# Nanobody designs against an MmcQ/YjbR family DNA-binding protein

The target is an MmcQ/YjbR family DNA-binding protein from Sphingosinicellaceae.

Target sequence: MPNDLAALESRLRARALAYPEAWEDFPWGERVVKVRKKIFLFLYRTDEALTAGTKLPVSHEFARMFDACTPTGYGLGKSGWITTRLTPATDFDPGLLEDWLDESYRTIAPRTLVKSLP

Starting nanobody, numbered sequentially from its first residue: QVQLVESGGGLVQAGGSLRLSCAASESIENFYQVGWFRQAPGPEREFVATISIRGNRAYYRNSVKGRFTISRDNAKNTVYLQMNNMKPEDTAVYYCAANPNASSLSVKKTFYWGQGTQVTVSS

Structure prediction before any mutation:
């Protein structure tokens, strides 16, 4: 079944912004979602693909088993950042991105905010 | 030292069902994710299904959604893959894989594999 990239972008954006103190910014014209001053999600879409970046200190080896996933560029891959690129044809369960978004937030956010999560 | 042992593979006719088991040598609660991958004829293992232990949420490759169900039994330290309405394209060696929880001090690897169990779907 083909991916609806716009719907998926909206779903991931809404999930990300629901975390405590999450806010979005466009520091170079592309969407990021931050907690305090730190990014926990890169999220942007073109006509061809939706791209999501998440920091995965635990899941990065698992994520690299997927063709859609690569270590994030600009040196971020060395710290566990994974870029996931989905086209309409990519066979990928987008719920995994929600799990990875949760891991990324819990990695980046202050412990007091993380302790308030269910 | 984590060990994962798969069982339940075998030969099944198209349209049939099998249930795979992955028994872990430690409590399932010591893992972040436990899941299934498969290797058909060809070079690469492909993702099939995973269960996120923290949230008890299941995720699937699109081609198996509605046919396969991943579940767990914490008391038995076991994760299951129920495979229904099987197709010849499901023929593969199926591997259990797991991420240990980062809080384990004795874990040297971030990812463990079982030995695999053969599943063959005849037409």
């Amino acid at each position: 079944m083909p991916n609806d990239l716009a719907a998926l972008e909206s779903r991931l954006r809404a999930r990300a912004l629901a975390y405590p103190e999450a806010w979005e910014d466009f520091p170079w014209g592309e969407r990021v979602v931050k907690v305090r001053k730190k990014i926990f999600l890169f999220l942007y879409r073109t006509d061809e693909a939706l791209t999501a970046g998440t920091k995965l200190p635990v899941s990065h080896e698992f994520a690299r088993m997927f063709d859609a996933c690569t270590p994030t560029g600009y040196g971020l891959g060395k710290s566990g950042w994974i870029t996931t690129r989905l086209t309409p044809a990519t066979d990928f369960d987008p719920g995994l991105l929600e799990d990875w978004l949760d891991e990324s937030y819990r990695t980046i956010a202050p412990r007091t905010l993380v302790k308030s999560l269910p | 030292q984590v060990q994962l042992v798969e069982s339940g593979g075998g030969l099944v006719q198209a349209g049939g069902s099998l249930r795979l088991s992955c028994a872990a040598s430690e409590s399932i609660e010591n893992f972040y994710q436990v899941g299934w991958f498969r290797q058909a004829p060809g070079p690469e293992r492909e993702f099939v299904a995973t269960i996120s232990i923290r949230g008890n949420r299941a995720y699937y490759r699109n081609s198996v959604k509605g046919r396969f169900t991943i579940s767990r039994d914490n008391a038995k330290n076991t994760v299951y893959l129920q495979m229904n309405n099987m197709k010849p394209e499901d023929t593969a060696v199926y591997y259990c894989a797991a991420n240990p929880n980062a809080s384990s001090l004795s874990v040297k690897k971030t990812f463990y594999w079982g030995q695999g169990t053969q599943v063959t779907v005849s037409s």

All structures here are modelled, and every stated effect on binding rests on a computed interface score, not on an experiment.

## Tyrosine 32 to leucine, tyrosine 59 to phenylalanine

In silico, tyrosine 32 to leucine together with tyrosine 59 to phenylalanine should not alter affinity for the target. In the reference, Tyr32 (CDR1) touches the target's Val58 and Glu103 and hydrogen-bonds to Glu103; Leu32 keeps only Val58. In CDR2, Phe59 gives up hydrogen bonds to Asp99 and the Gly95 backbone but still covers Asp93, Gly95, Leu96 and Asp99. The retained ring contact may compensate for the lost polar ones. The starting design remains the reference.

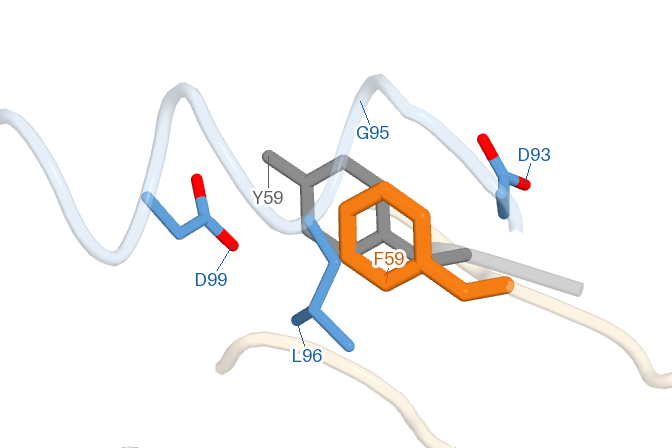
Close-up of tyrosine 59 to phenylalanine, with the old side chain in gray, the new one in orange and the target's Asp93, Gly95, Leu96 and Asp99 in blue. The close-ups each come from a single predicted structure, whose polar contacts are dashed; the text goes by what most predictions agree on, which may be fewer bonds.

## Phenylalanine 111 to leucine

What phenylalanine 111 to leucine does, basically, is boost predicted binding by a wide margin. Phe111, in CDR3, lies against the target's Glu61 and Phe62. Leu111 touches the same two residues and adds a backbone hydrogen bond to Glu61. The likely reason is size: a smaller nonpolar side chain may fit this spot more easily while staying greasy enough for Phe62. Leu111 is carried forward in the new reference.

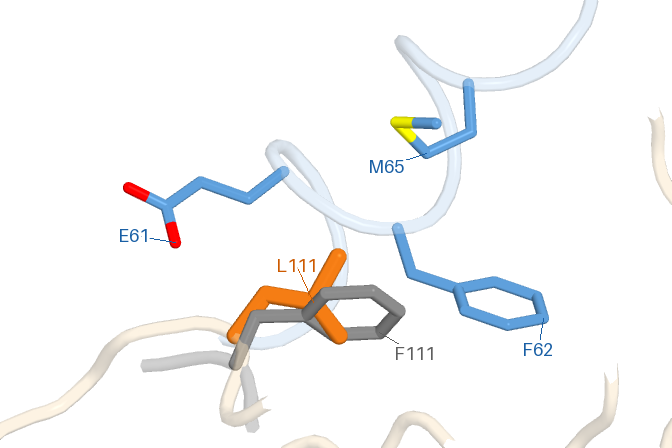
Close-up of phenylalanine 111 to leucine, with the target's Glu61, Phe62 and Met65.

## Leucine 111 to tyrosine

The leucine 111 to tyrosine variant will presumably show far weaker predicted binding than the reference. Leu111 rests on the target's Glu61 and Phe62, but the model finds no reliable placement for the tyrosine design, so there are no new contacts to compare. Tyrosine is bulkier and carries a polar hydroxyl, and either could be unwelcome here. Leu111 stays.

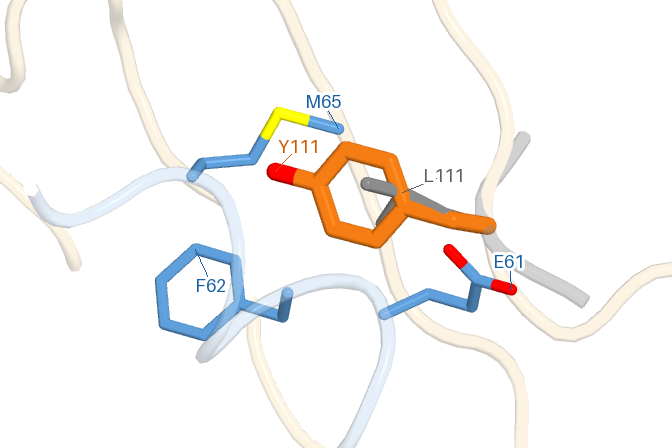
Close-up of leucine 111 to tyrosine, with the target's Glu61, Phe62 and Met65.

## Tyrosine 59 to glutamine, threonine 110 to glutamine

In silico, tyrosine 59 to glutamine together with threonine 110 to glutamine should lower affinity for the target substantially. In the reference, Tyr59 covers Asp93, Gly95, Leu96 and Asp99 on the target, while Thr110 (CDR3) hydrogen-bonds to Glu61. The double edit yields no trustworthy pose. Glutamine has no ring to replace tyrosine's, which may matter, but the pair cannot be separated. Neither edit is kept.

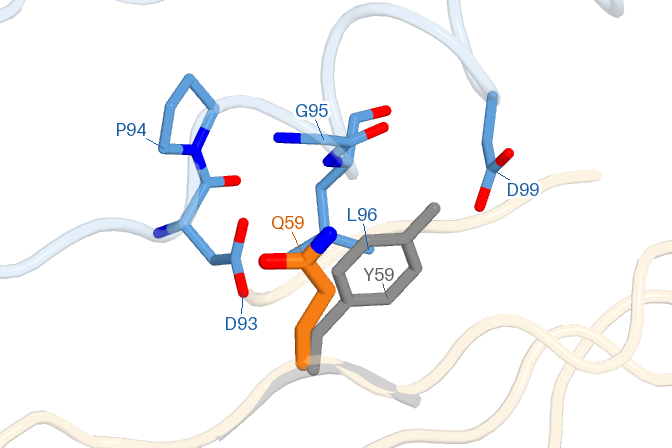
Close-up of tyrosine 59 to glutamine, laid onto the earlier design's pose, with the target's Asp93, Pro94, Gly95, Leu96 and Asp99.

## Tyrosine 32 to lysine

What tyrosine 32 to lysine does, basically, is leave predicted binding about as it was. Both side chains contact the target's Val58 and Glu103, and Lys32 turns the second contact into a salt bridge. Meanwhile the binder's Gln33 loses its hydrogen bond to Ser59. The new charge pairing suits an acidic neighbor, but that loss may offset it. The reference keeps Tyr32.

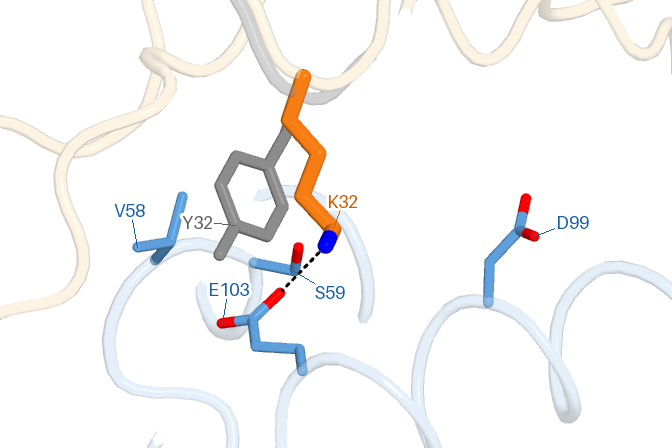
Close-up of tyrosine 32 to lysine, with the target's Val58, Ser59, Asp99 and Glu103.

## Tyrosine 32 to lysine, asparagine 99 to threonine

The variant with tyrosine 32 to lysine and asparagine 99 to threonine will presumably show far stronger predicted binding than the reference. Lys32 now forms salt bridges with the target's Asp99 and Glu103 and hydrogen-bonds to Ser59. In CDR3, Asn99 had held Ser59 by a hydrogen bond; Thr99 instead sits against Val58. Since lysine alone comes out even, the gain seems to need Thr99, though threonine is never modelled alone. Perhaps it frees Ser59 for the lysine. Both edits join the reference.

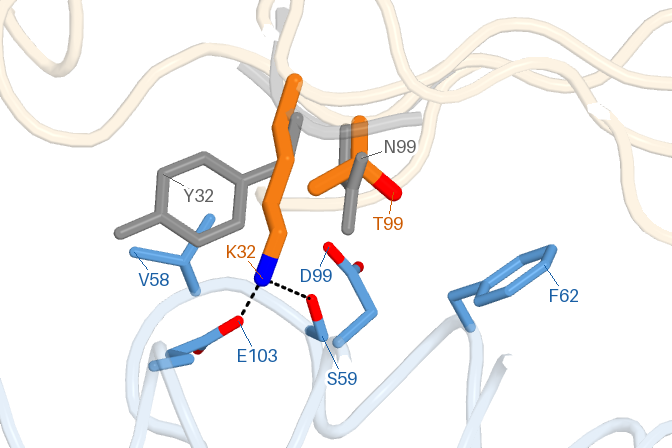
Close-up of tyrosine 32 to lysine and asparagine 99 to threonine, with the target's Val58, Ser59, Phe62, Asp99 and Glu103.

## Tyrosine 59 to glutamate, leucine 105 to arginine

In silico, tyrosine 59 to glutamate together with leucine 105 to arginine should lower affinity for the target markedly. Tyr59 spans the target's Asp93, Gly95 and Leu96; Glu59 reaches only Asp93, an acid beside an acid. Position 105, in CDR3, has no lasting target contact with either residue. Charge repulsion at Asp93 is a plausible cause, although the edits are not modelled apart. The reference is unchanged.

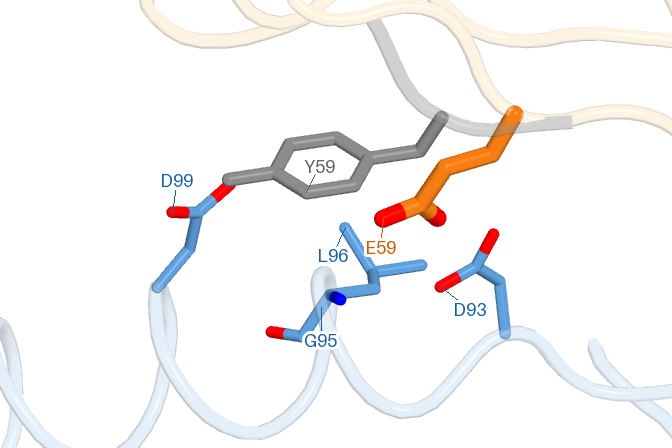
Close-up of tyrosine 59 to glutamate, with the target's Asp93, Gly95, Leu96 and Asp99.

## Lysine 109 to arginine

What lysine 109 to arginine does, basically, is leave predicted binding about level. This CDR3 residue only grazes the target's Glu61, before and after. The edit also preserves the positive charge, so little would be expected to change. Lys109 stays.

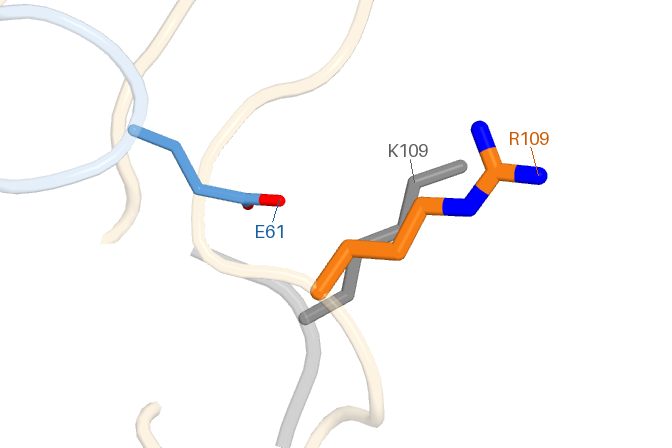
Close-up of lysine 109 to arginine, with the target's Glu61.

## Lysine 32 to proline, leucine 105 to tyrosine

The variant with lysine 32 to proline and leucine 105 to tyrosine will presumably show far weaker predicted binding than the reference. Pro32 keeps contact with the target's Val58 but loses the hydrogen bond to Ser59 and the salt bridges to Asp99 and Glu103. Tyr105 gains a broad footprint on Pro57, Val58, Glu103, Arg106 and Thr107. That new surface does not rescue the design in the model; losing lysine's charge may be part of the problem. Neither edit is kept.

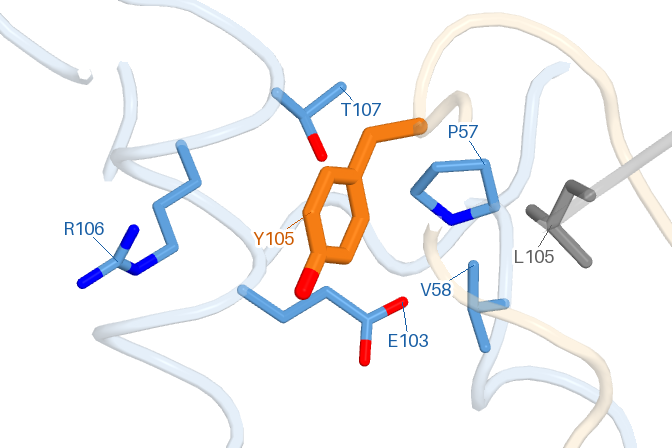
Close-up of leucine 105 to tyrosine, with the old binder laid onto the new pose and the target's Pro57, Val58, Glu103, Arg106 and Thr107.

## Threonine 110 to arginine

In silico, threonine 110 to arginine should raise affinity for the target, by a clear but not dramatic step. Thr110 contacts only Glu61, through both backbone and side chain. Arg110 keeps the backbone hydrogen bond, extends over Val58, His60 and Glu61, and hydrogen-bonds to the Val58 backbone. The longer side chain probably helps by covering more of the target, and its positive charge suits Glu61. Arg110 enters the reference.

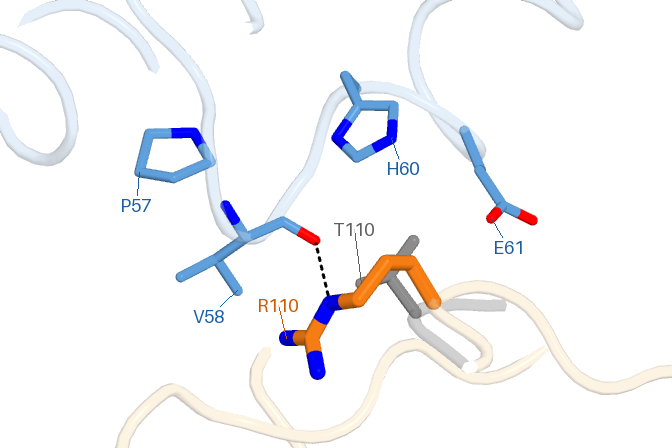
Close-up of threonine 110 to arginine, with the target's Pro57, Val58, His60 and Glu61.

## Arginine 54 to methionine

What arginine 54 to methionine does, basically, is leave predicted binding much as it was. In CDR2, Arg54 forms a salt bridge with the target's Asp102 and hydrogen-bonds to the Pro118 backbone, but it also lies near the like-charged Arg106. Met54 makes no lasting contact. Relief from that repulsion may balance the lost attractions. Arg54 stays.

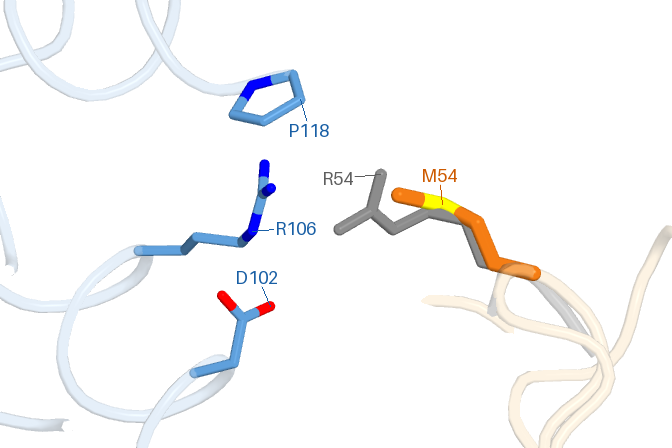
Close-up of arginine 54 to methionine, with the target's Asp102, Arg106 and Pro118.

## Proline 100 to arginine, leucine 111 to histidine

The variant with proline 100 to arginine and leucine 111 to histidine will presumably show far weaker predicted binding than the reference. Residue 100, in CDR3, has only marginal contact with the target's Val58 either way. His111 still meets Glu61 and Phe62 but loses Met65, and the binder's Arg110 lets go of Val58. Histidine's polarity may suit this greasy spot poorly, though the two edits are not separated. Neither is kept.

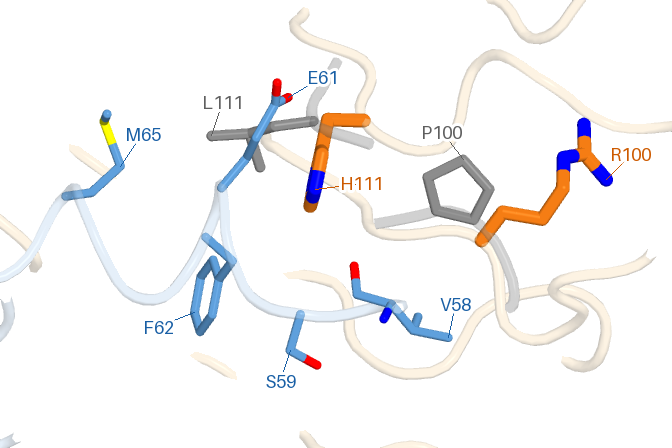
Close-up of proline 100 to arginine and leucine 111 to histidine, with the target's Val58, Ser59, Glu61, Phe62 and Met65.

## Lysine 32 to leucine, tyrosine 59 to valine

In silico, lysine 32 to leucine together with tyrosine 59 to valine should lower affinity for the target severely. Leu32 retains Val58 but none of lysine's polar or charged contacts with Ser59, Asp99 and Glu103. Val59 touches Asp93 and Leu96, no longer Gly95 or Asp99. Lost charge and lost ring area could both contribute, and this pair alone cannot apportion them. The reference stands.

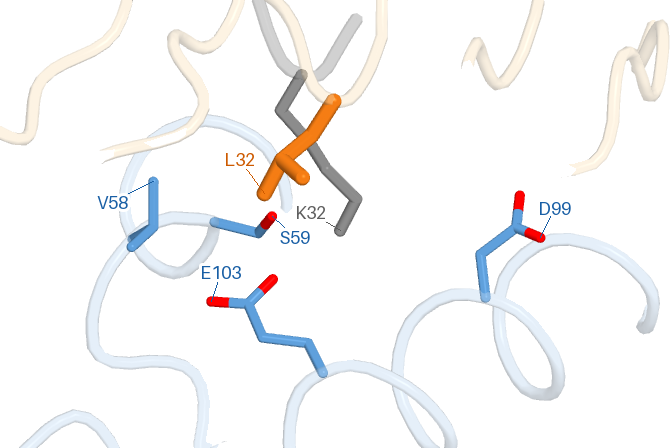
Close-up of lysine 32 to leucine, with the target's Val58, Ser59, Asp99 and Glu103.

## Arginine 110 to tyrosine

What arginine 110 to tyrosine does, basically, is reduce predicted binding drastically. Arg110 spreads over the target's Val58, His60 and Glu61; with tyrosine, the model reaches no dependable pose. Tyrosine lacks the positive charge that suits Glu61, which may be one reason, but there are no new contacts to confirm it. Arg110 stays.

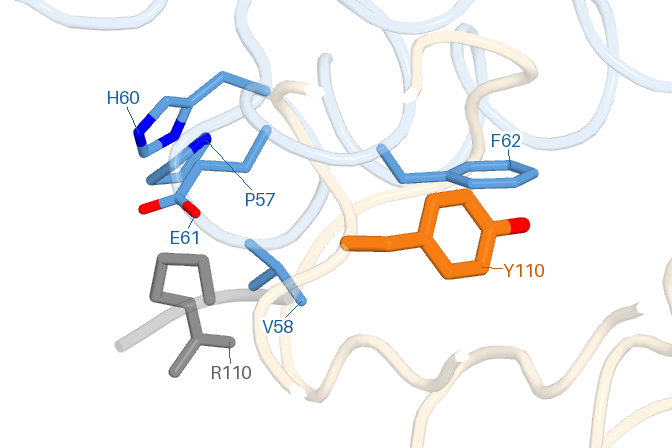
Close-up of arginine 110 to tyrosine, laid onto the earlier design's pose, with the target's Pro57, Val58, His60, Glu61 and Phe62.

## Tyrosine 59 to valine

The tyrosine 59 to valine variant will presumably show far weaker predicted binding than the reference. As in the earlier pair, Val59 holds Asp93 and Leu96 but loses Gly95 and Asp99. Lys32, unedited this time, also loses its contacts with Ser59 and Asp99. Valine is probably too small to replace the aromatic ring. Here the edit stands alone, so its predicted cost does not depend on any change at position 32. Tyr59 stays.

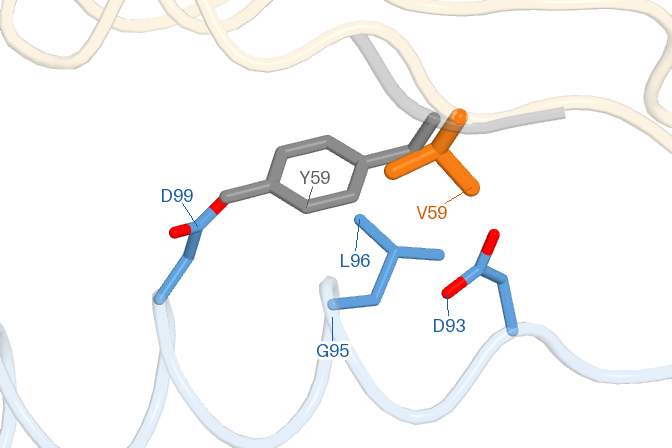
Close-up of tyrosine 59 to valine, with the target's Asp93, Gly95, Leu96 and Asp99.

## Serine 52 to glutamate

In silico, serine 52 to glutamate should not alter affinity for the target appreciably. Ser52, in CDR2, hydrogen-bonds to the target's Asp99, whereas Glu52 places a second negative charge near it. Arg110 also loses Val58. These contacts would suggest a penalty, so they do not explain the even result. Ser52 stays.

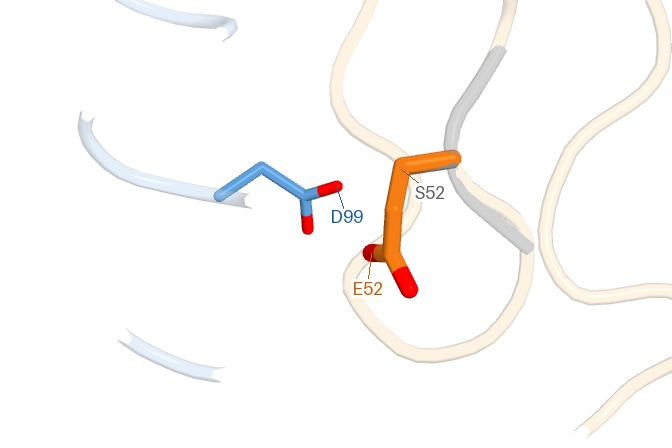
Close-up of serine 52 to glutamate, with the target's Asp99.

## Final design

The overall best is the reference carrying Lys32, Thr99, Arg110 and Leu111, predicted to bind far more strongly than the starting design.

Final sequence: QVQLVESGGGLVQAGGSLRLSCAASESIENFKQVGWFRQAPGPEREFVATISIRGNRAYYRNSVKGRFTISRDNAKNTVYLQMNNMKPEDTAVYYCAATPNASSLSVKKRLYWGQGTQVTVSS

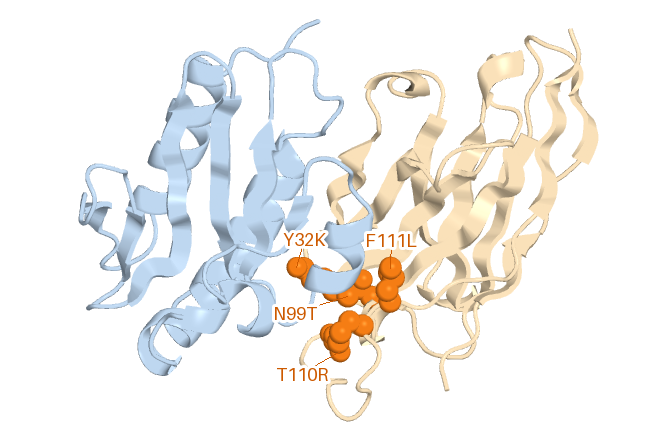
The whole final complex, with the target in pale blue, the binder in pale orange and the side chains that differ from the start as orange spheres.

## What this target wants from a binder

The predictions favor an aromatic residue at position 59, spread over Asp93, Gly95, Leu96 and Asp99. Phenylalanine holds level when paired with Leu32 in the starting design, while valine alone is predicted to be costly. Glutamine and glutamate also fare badly, though only in pairs.

Position 111 favors leucine against Glu61, Phe62 and Met65. Phenylalanine and tyrosine are both predicted to be worse, and histidine looks poor in a pair. Next to it, position 110 favors arginine over threonine or tyrosine.

Position 32 sits near Asp99 and Glu103, where lysine makes sense, but its predicted benefit appears only with Thr99. Proline and leucine there fail only alongside other edits, so their own cost is uncertain. Positions 52, 54 and 109 tolerate the single edits tried.

Overall, the predictions favor positive charge near the target's acids, a compact nonpolar side chain at Phe62 and a ring at position 59. They advise against replacing that ring with a small side chain, and more tentatively against putting an acid there. New contact area alone is no guarantee, as Tyr105 shows.